# An antibody Fv against a bacterial YdhG-like domain-containing protein

The surface that the binder covered on this bacterial YdhG-like domain-containing protein had two parts. One was a helix and its adjoining loops, offering nonpolar patches, backbone groups and a glutamate. The other was a basic region of loops and strands, with an arginine, lysines and a tyrosine. The antibody's heavy chain (HC) lay mainly over the first and its light chain (LC) over the second.

Target sequence: MRLAELKTKPTQVSVEAFLDSVEHPVRRADGKALREMMERVTGEPAAMWGPSIIGFGTYHYRYASGHEGDMCRIGFSPRAANLVLYVGGFPDYEALLAKLGKHKLSKACLYLNKLADVDLGVLEEITRKSYAATQDINECPVC

Starting design: VH: QVQLVQSGAEVKKPGASVKVSCKAFGYNFTEYSIHWVRQAPGQGLEWVGWIAFNGSYMNYAQKFQGRVTMTRDTSISTAYMELSRLRSDDTAVYYCARTDLENGALVIWGQGTMVTVSS VL: DIQMTQSPSSVSASVGDRVTIACRASESIFESLNWYQQRPGKAPQLLIYAADNLQSGVPSRFSGSGSGTDFTLTINSLQPEDFATYYCQQNEFLPQTFGGGTKLEIK

Predicted starting complex, target first:
């Protein structure tokens, strides 16, 4: 899933309530760990973007059509079978993915079964560089 | 044995509300979410929404947003779906279903509750 | 929302035939595709989860395949009890969505 498919505004739903609602205990624990790491790395509070996406940071976009809104800079979504991370978009991403551990890529998303499958230091570096890269976006990612 | 048993059929007039119950047997009700799926006569399956295992979160399909409320009562191991401002096109069988924890698929289904909306 | 398109909408086949049913998602749902069987007058029953995993108690003549956007359910050596309607469902994204169904009629 591309970042362009995310909701354009954060919601009032509690991130804590959502994370506590994650049925699978491994995904629930990993979701809480991802939230803590991403808050620490970005310096941004977690916020809900739509029904299941936890996002960090905000930037405003405007399409050529005149449509505009806000988007989280990075985020993740804990699912039944995996964790979906909305990261990437920096020059040495593939090099870090090679060191990460078990994962899948589809569209612009990074898929992990569980955090135990990956090197957390590498994941933290992916997060840091992804967040930094979104500061330099001059074009709408939905376009 | 694991099963979900739903309340009986309902006949309602347009504008009324209906509340369908779904009682769980044979498993720890507090460990699993409940989904609701409906099926109009001769039609396919339509996801209505779900309520989390601990009741802390719900999500509804957009067409039901503002008309449906999903709740649960852990003291009697029962989930509820209430649909308000009923229309004739809400006539359907309403199913509750429980997930499989490891894959999220709907593995245990209630028998269904027919809700008929007619003037 | 993810649209799930099933084809065909109905199929007639003889006992012993091989039947395939297709399901296409409007966006990638990876492997998060489930198949259900619904016999007339009954609640749906899970057949296949995560594209190709056979649910416990389901006969081995059922199999699933696919990933991304294109998926198939295959019934090898069709039996009389396989008369039913079959639904695919994605559970990667909310709202969860079902295909329109494929009614399998036995000649």
């Amino acid at each position: 899933m591309r970042l362009a498919e995310l909701k354009t505004k954060p919601t009032q739903v509690s991130v804590e309530a959502f994370l506590d609602s994650v049925e699978h205990p491994v995904r629930r624990a990993d979701g809480k760990a991802l939230r803590e790491m991403m808050e620490r790395v970005t310096g941004e509070p977690a916020a809900m973007w739509g029904p299941s996406i936890i996002g960090f940071g905000t930037y405003h976009y405007r399409y050529a059509s005149g449509h505009e809104g806000d988007m989280c800079r990075i985020g993740f979504s804990p699912r039944a079978a995996n964790l979906v991370l909305y990261v990437g978009g920096f020059p040495d991403y593939e090099a870090l993915l090679a060191k990460l551990g078990k994962h899948k890529l589809s569209k612009a998303c990074l898929y992990l079964n569980k955090l135990a499958d990956v090197d957390l230091g590498v994941l933290e570096e992916i997060t840091r560089k992804s967040y930094a890269a979104t500061q330099d976006i001059n074009e709408c990612p939905v376009c | 044995q694991v099963q979900l048993v739903q309340s009986g059929a309902e006949v309602k007039k347009p504008g009324a509300s209906v509340k369908v119950s779904c009682k769980a047997f044979g498993y720890n009700f507090t460990e699993y979410s409940i989904h609701w799926v409906r099926q109009a006569p001769g039609q396919g399956l339509e996801w209505v929404g779900w309520i989390a295992f601990n009741g802390s979160y719900m999500n509804y399909a957009q067409k039901f947003q503002g008309r449906v409320t999903m709740t649960r009562d852990t003291s009697i191991s029962t989930a509820y779906m209430e649909l308000s401002r009923l229309r004739s096109d809400d006539t359907a069988v309403y199913y509750c279903a429980r997930t499989d924890l490891e894959n999220g698929a709907l593995v245990i289904w209630g028998q269904g509750t027919m809700v008929t909306v007619s003037s | 929302d993810i649209q799930m398109t099933q084809s065909p909408s109905s199929v007639s086949a003889s006992v012993g035939d091989r039947v395939t049913i297709a399901c296409r998602a409007s966006e990638s749902i990876f492997e998060s595709l489930n198949w259900y069987q619904q016999r007339p007058g009954k609640a749906p029953q899970l057949l296949i989860y995560a594209a190709d995993n056979l649910q416990s108690g389901v006969p081995s003549r059922f199999s699933g395949s696919g990933s991304g956007t294109d998926f198939t359910l295959t019934i090898n050596s069709l039996q009389p009890e396989d008369f039913a309607t079959y639904y695919c469902q994605q559970n990667e994204f909310l709202p969860q969505t079902f295909g329109g169904g494929t009614k399998l009629e036995i000649k």

All structures and binding outcomes described here were computed, and none was measured. Numbering runs sequentially along each chain and follows no antibody scheme. Binder residues are marked HC or LC, and unmarked residues belong to the target. Each variant was made from the template, meaning the best design up to that point.

In the starting design, HC A52, F53, N54, S56 and Y57, all in CDR-H2, lay along the helix around target A17 to S21. HC S33 and HC T99 hydrogen-bonded to E23, and HC E102 to H24. Across the basic region, LC E27, E31 and E92 formed salt bridges with target K107, K104 and R79, respectively.

Variant 1. For L to A at HC position 101, predicted binding to the target was lower. This CDR-H3 leucine had rested against E23 and H24, in the loop after the helix. The variant could not be placed reliably on the target, but alanine's methyl group was probably too short to cover the same surface.

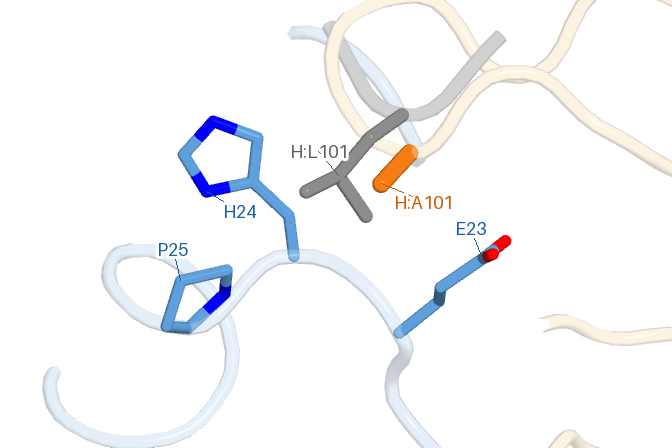
L to A at HC position 101 beside E23, H24 and P25, with the old side chain in gray, the new one in orange and target residues in blue. Each close-up shows one of several predicted models, with close polar atoms joined by dashes; the text counts only contacts that most of the models share.

Variant 2. With N to L at HC position 103 and E to W at LC position 31, the complex was predicted to be far less stable. The CDR-H3 asparagine had only grazed A80, while the CDR-L1 glutamate had paired with K104. Tryptophan cannot supply that negative charge, and both mutations put hydrophobic groups at polar positions. The new contacts were uncertain, and the loss could not be assigned to either mutation alone.

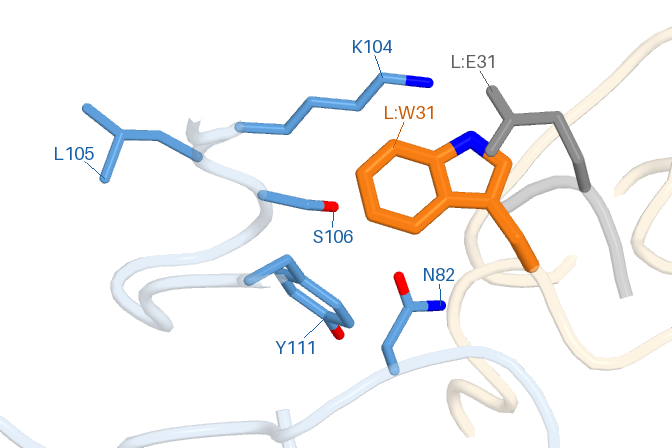
E to W at LC position 31, with target N82, K104, S106 and Y111.

Variant 3. F to E at LC position 93 likely left complex formation unaffected. The CDR-L3 phenylalanine had lain against M1 and R79, whereas the glutamate found no consistent partner. The ring's packing therefore seemed dispensable, or its loss was offset by placing an acid near a basic surface. The starting design remained the template.

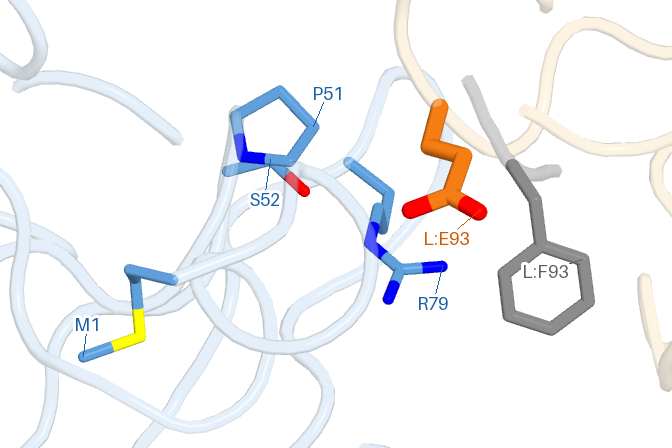
F to E at LC position 93, with target M1, P51, S52 and R79.

Variant 4. The variant with S to H at HC position 33 showed poorer predicted binding. This CDR-H1 serine had made a backbone hydrogen bond to E23. Histidine has the same backbone, so a plausible difficulty was fitting its ring so close to the target, although no dependable structure was available to confirm this.

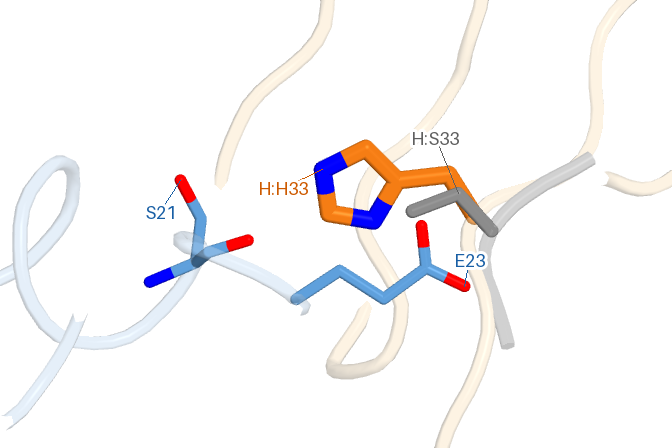
S to H at HC position 33, overlaid on the template's pose, with target S21 and E23.

Variant 5. N to F at HC position 103 seemed to hurt modelled binding badly. The asparagine's marginal contact with A80 did not explain so large an effect, and the phenylalanine's placement was unresolved. A bulky ring may have crowded the interface or altered the shape of CDR-H3. A position could evidently matter while making little direct contact.

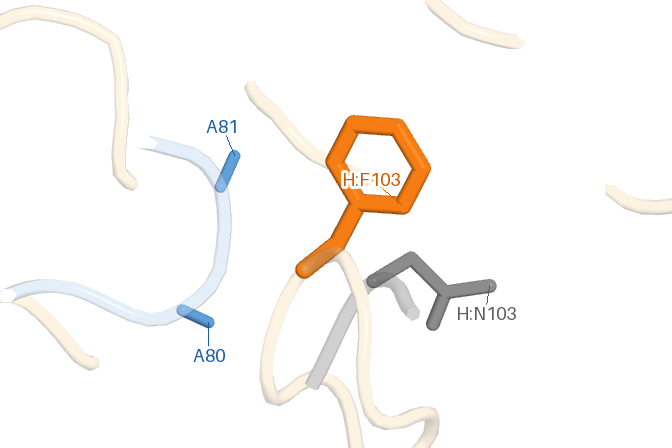
N to F at HC position 103, with target A80 and A81.

Variant 6. The variant combining Y to H at HC position 57 with L to K at HC position 101 was expected to bind much more weakly than the template. The tyrosine had covered V13, F18 and S21 and hydrogen-bonded to the P51 backbone, while the leucine had covered E23 and H24. No trustworthy arrangement emerged for the replacements. A smaller ring and a flexible, charged chain may have weakened both packing sites, despite the nearby negative charge of E23.

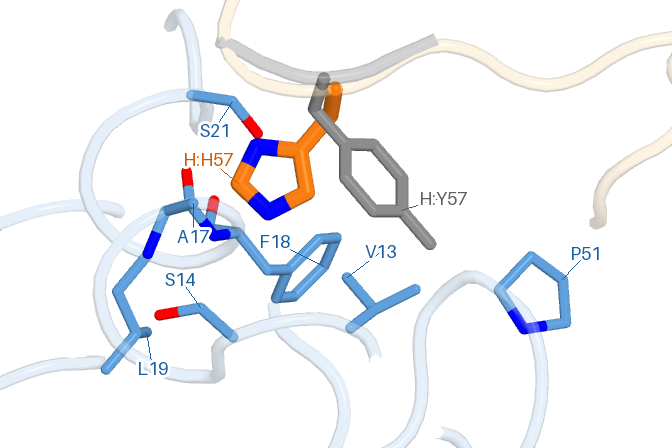
Y to H at HC position 57, overlaid on the template's pose, with target V13, A17, F18, S21 and P51.

Variant 7. For N to I at HC position 103, computed binding was lower. What replaced the asparagine's faint contact with A80 could not be established. Isoleucine cost less than phenylalanine had, which suggested that this position preferred a small polar residue and tolerated a large ring especially poorly.

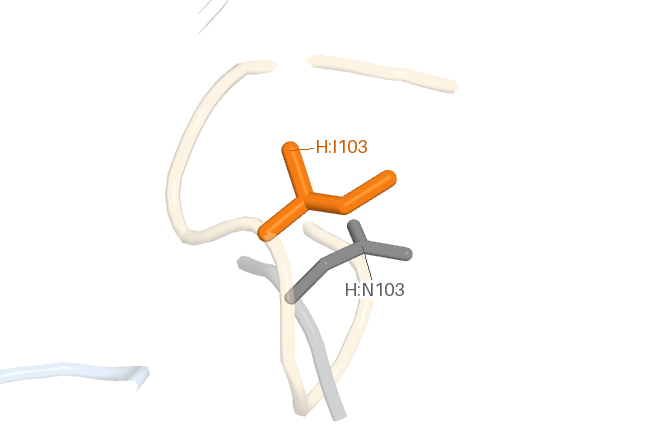
N to I at HC position 103, with no target residue near enough to be drawn.

Variant 8. Once the binder acquired S to Q at LC position 28, the modelled complex was about as stable as before. Both residues only brushed S106 and K107 from CDR-L1, so the longer side chain gained no firm contact. Elsewhere, HC S56 lost its hydrogen bond to the A17 backbone. The mutation was not carried forward.

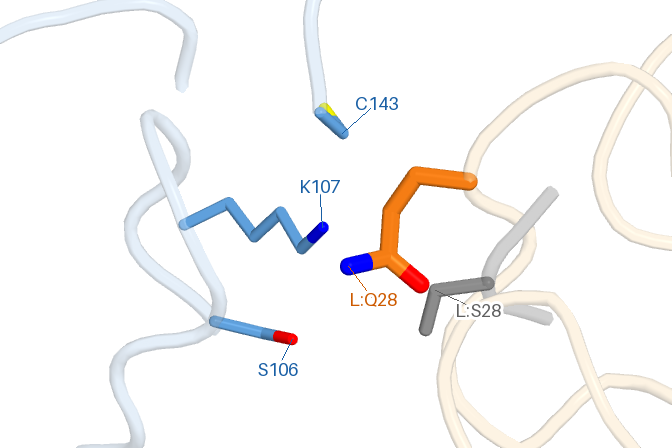
S to Q at LC position 28, with target S106, K107 and C143.

Variant 9. L to Y at HC position 101, together with N to F at HC position 103, likely disfavored complex formation. Aromatic rings replaced the leucine on E23 and H24 and the asparagine near A80, and their own contacts remained uncertain. The loss was milder than with HC F103 alone, hinting that the tyrosine partly compensated, but it was never tested by itself.

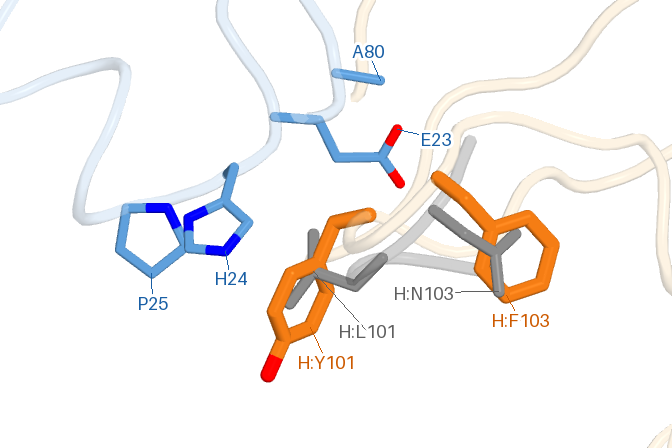
L to Y at HC position 101 and N to F at HC position 103, with target E23, H24, P25 and A80.

Variant 10. The variant with T to V at HC position 99 and L to I at LC position 94 showed poorer computed binding. Valine resembles threonine in shape but lacks the hydroxyl, so it could not preserve the side-chain hydrogen bond from CDR-H3 to E23. In CDR-L3, isoleucine moved the branch point of a side chain that had leaned on P51. Either could have mattered, and the binding geometry was too uncertain to say more.

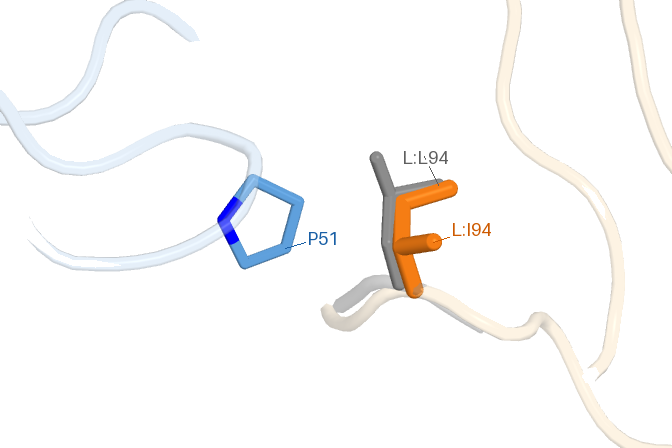
L to I at LC position 94, with target P51.

Variant 11. T to V at HC position 99, this time with E to Y at LC position 92, appeared to hurt predicted binding severely. Besides removing the hydroxyl that had bonded to E23, this pair removed the CDR-L3 charge that had paired with R79. The new contacts could not be determined. The steeper drop than in variant 10 suggested a role for that salt bridge, although the tyrosine's effect was not isolated.

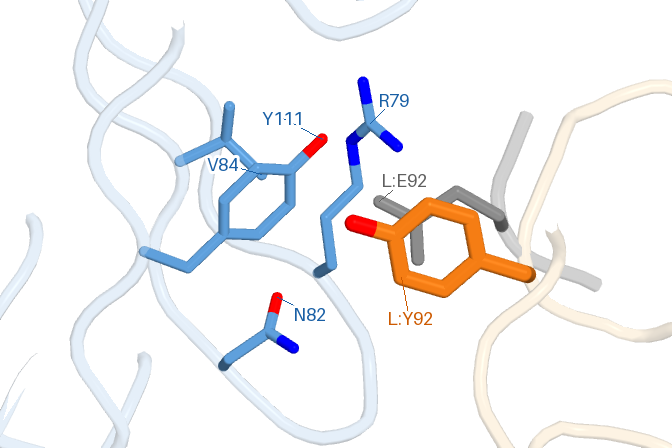
E to Y at LC position 92, with target R79, N82, V84 and Y111.

Variant 12. The variant with E to D at LC position 92 was expected to bind more strongly than the template. Aspartate kept both the salt bridge and the backbone hydrogen bond to R79 with a side chain one methylene shorter. LC S28 gained packing against K107 and LC F30 against K104, while HC F53 lost its contact with D20. The shorter acid may have let the light chain settle closer. This variant became the template.

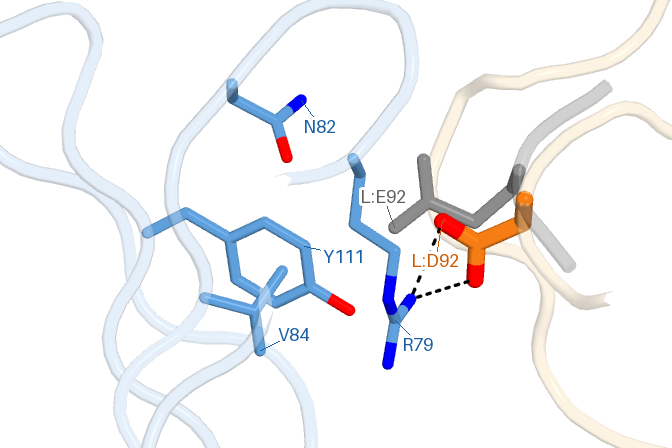
E to D at LC position 92, with target R79, N82, V84 and Y111.

Variant 13. For F to H at HC position 53 with N to M at HC position 59, both in CDR-H2, predicted binding was higher. Histidine retained the phenylalanine's packing on S21 and E23, gave up V22, and added hydrogen bonds to R28 and the S21 backbone. Methionine settled against the nonpolar ring of P51, which asparagine had scarcely reached. LC S28 also gained a hydrogen bond to S106, and LC N91 packed against A80. Either mutation could have contributed, and both entered the template.

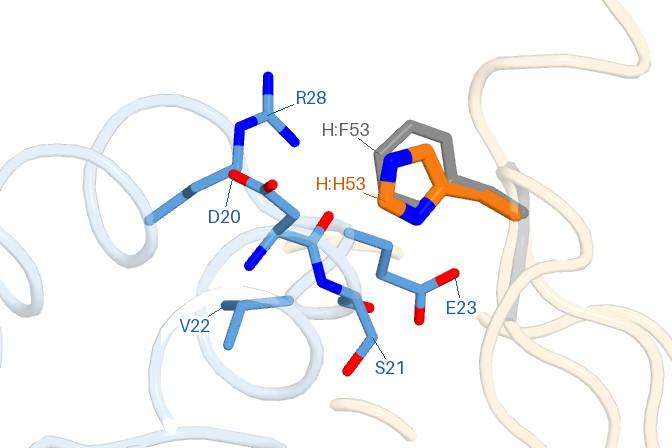
F to H at HC position 53, with target D20, S21, V22, E23 and R28.

Variant 14. With E to L at LC position 27, the complex was predicted to be about as stable as before. In the current template, this CDR-L1 glutamate sat near the like-charged E5 and no longer paired with K107. Leucine removed that possible repulsion but made no lasting contact of its own. The template kept its glutamate.

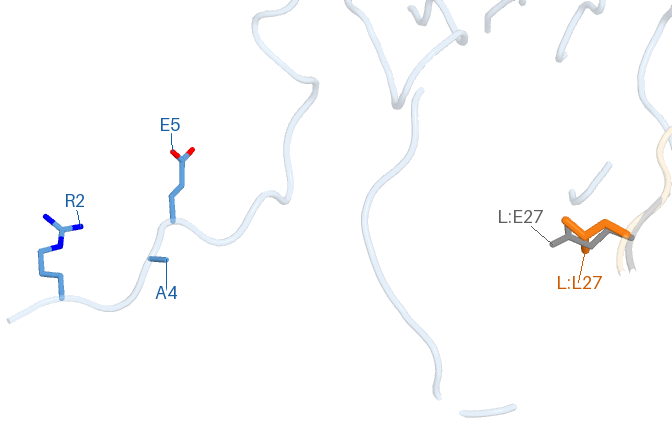
E to L at LC position 27, with target R2, A4 and E5.

Variant 15. F to W at LC position 30 likely disfavored complex formation. The CDR-L1 phenylalanine had fitted against N82, K104, S106 and Y111. Tryptophan retained all but N82, and LC N91 lost its packing against A80. The larger ring probably fitted this site less well and shifted its neighbors, and the phenylalanine stayed.

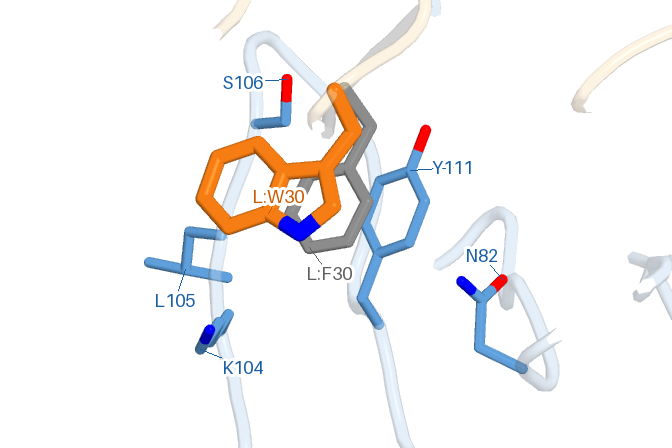
F to W at LC position 30, with target N82, K104, S106 and Y111.

Variant 16. The variant with Y to L at HC position 57 and S to L at LC position 32 showed poorer modelled binding. In this template the tyrosine had spanned V13, A17, F18 and S21, but leucine reached only F18 and S21. In CDR-L1, the serine had skimmed N82, and its replacement merely skimmed A81 and N82. LC S28 also lost its hold on S106 and K107, and LC N91 on A80. Both chains thus lost contacts, with neither mutation separable as the cause, and the pair was dropped.

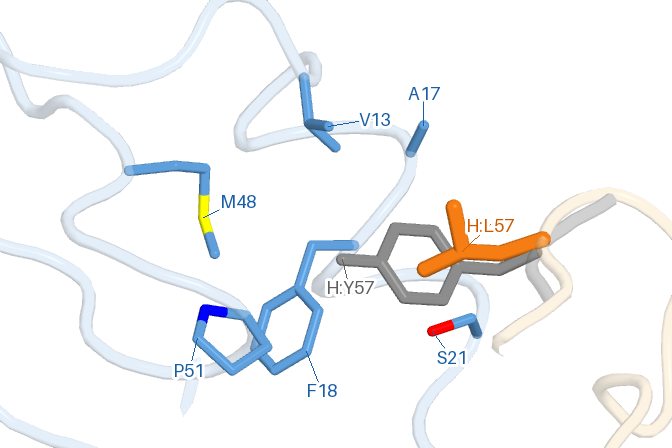
Y to L at HC position 57, with target V13, A17, F18, S21, M48 and P51.

Variant 17. F to E at LC position 93, made now on the updated template, seemed to help predicted binding. The phenylalanine had packed against R79, whereas the glutamate hardly met it, so direct contact did not explain the gain. LC E27, however, regained its salt bridge with K107, and extra negative charge may have suited this basic region. The mutation was kept. It had been neutral in variant 3, so its value apparently depended on the mutations acquired since.

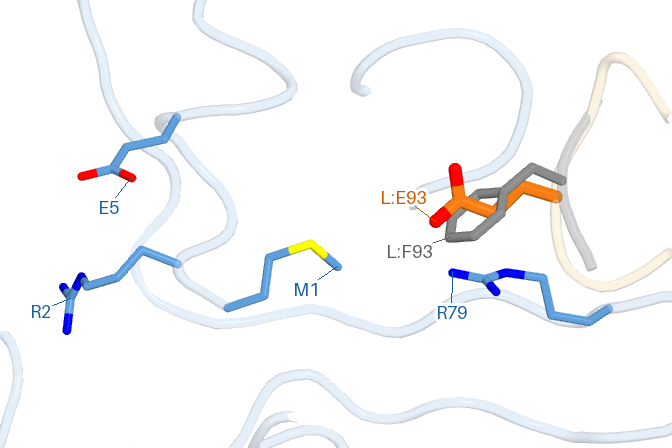
F to E at LC position 93, with target M1, R2, E5 and R79.

The best design overall was variant 17: VH: QVQLVQSGAEVKKPGASVKVSCKAFGYNFTEYSIHWVRQAPGQGLEWVGWIAHNGSYMMYAQKFQGRVTMTRDTSISTAYMELSRLRSDDTAVYYCARTDLENGALVIWGQGTMVTVSS VL: DIQMTQSPSSVSASVGDRVTIACRASESIFESLNWYQQRPGKAPQLLIYAADNLQSGVPSRFSGSGSGTDFTLTINSLQPEDFATYYCQQNDELPQTFGGGTKLEIK

It carried F to H at HC position 53, N to M at HC position 59, E to D at LC position 92 and F to E at LC position 93. Its predicted binding was far better than the starting design's, although the modelled interface was only moderately certain. In that structure, LC D92 also hydrogen-bonded to Y111, and HC H53 bonded to the backbones of D20 and S21, without the earlier bond to R28.

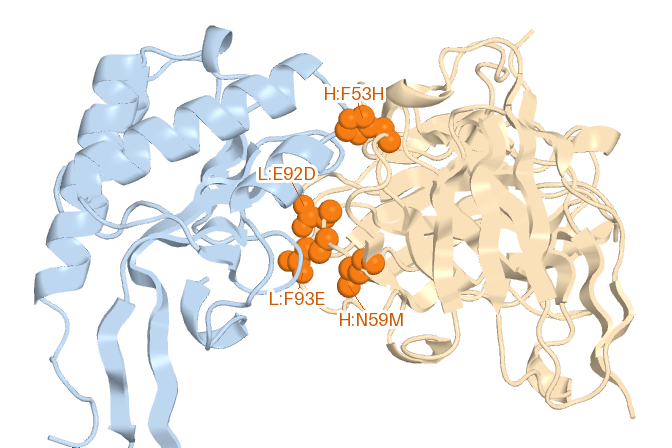
The whole final complex, with the target in pale blue, the binder in pale orange and side chains that differ from the start as orange spheres.

On the helical side of this target, the predictions favored a broad aromatic residue at HC 57, a hydrogen-bonding ring at HC 53 together with a flexible nonpolar chain at HC 59, and leucine's reach at HC 101. Around E23, they favored keeping the small hydroxyl residues at HC 33 and HC 99. On the basic side, they favored a short acid at LC 92 for R79, phenylalanine at LC 30 and, alongside the other retained mutations, glutamate at LC 93. The best design also kept acids at LC 31 and LC 27 for K104 and K107, although the first was never changed alone and the second was replaceable while unpaired. The predictions argued against hydrophobic replacements at HC 103, added bulk at HC 33 or LC 30, and trimming HC 101. Less directly, they also argued against shrinking HC 57 or removing the polar partners of E23, R79 and K104.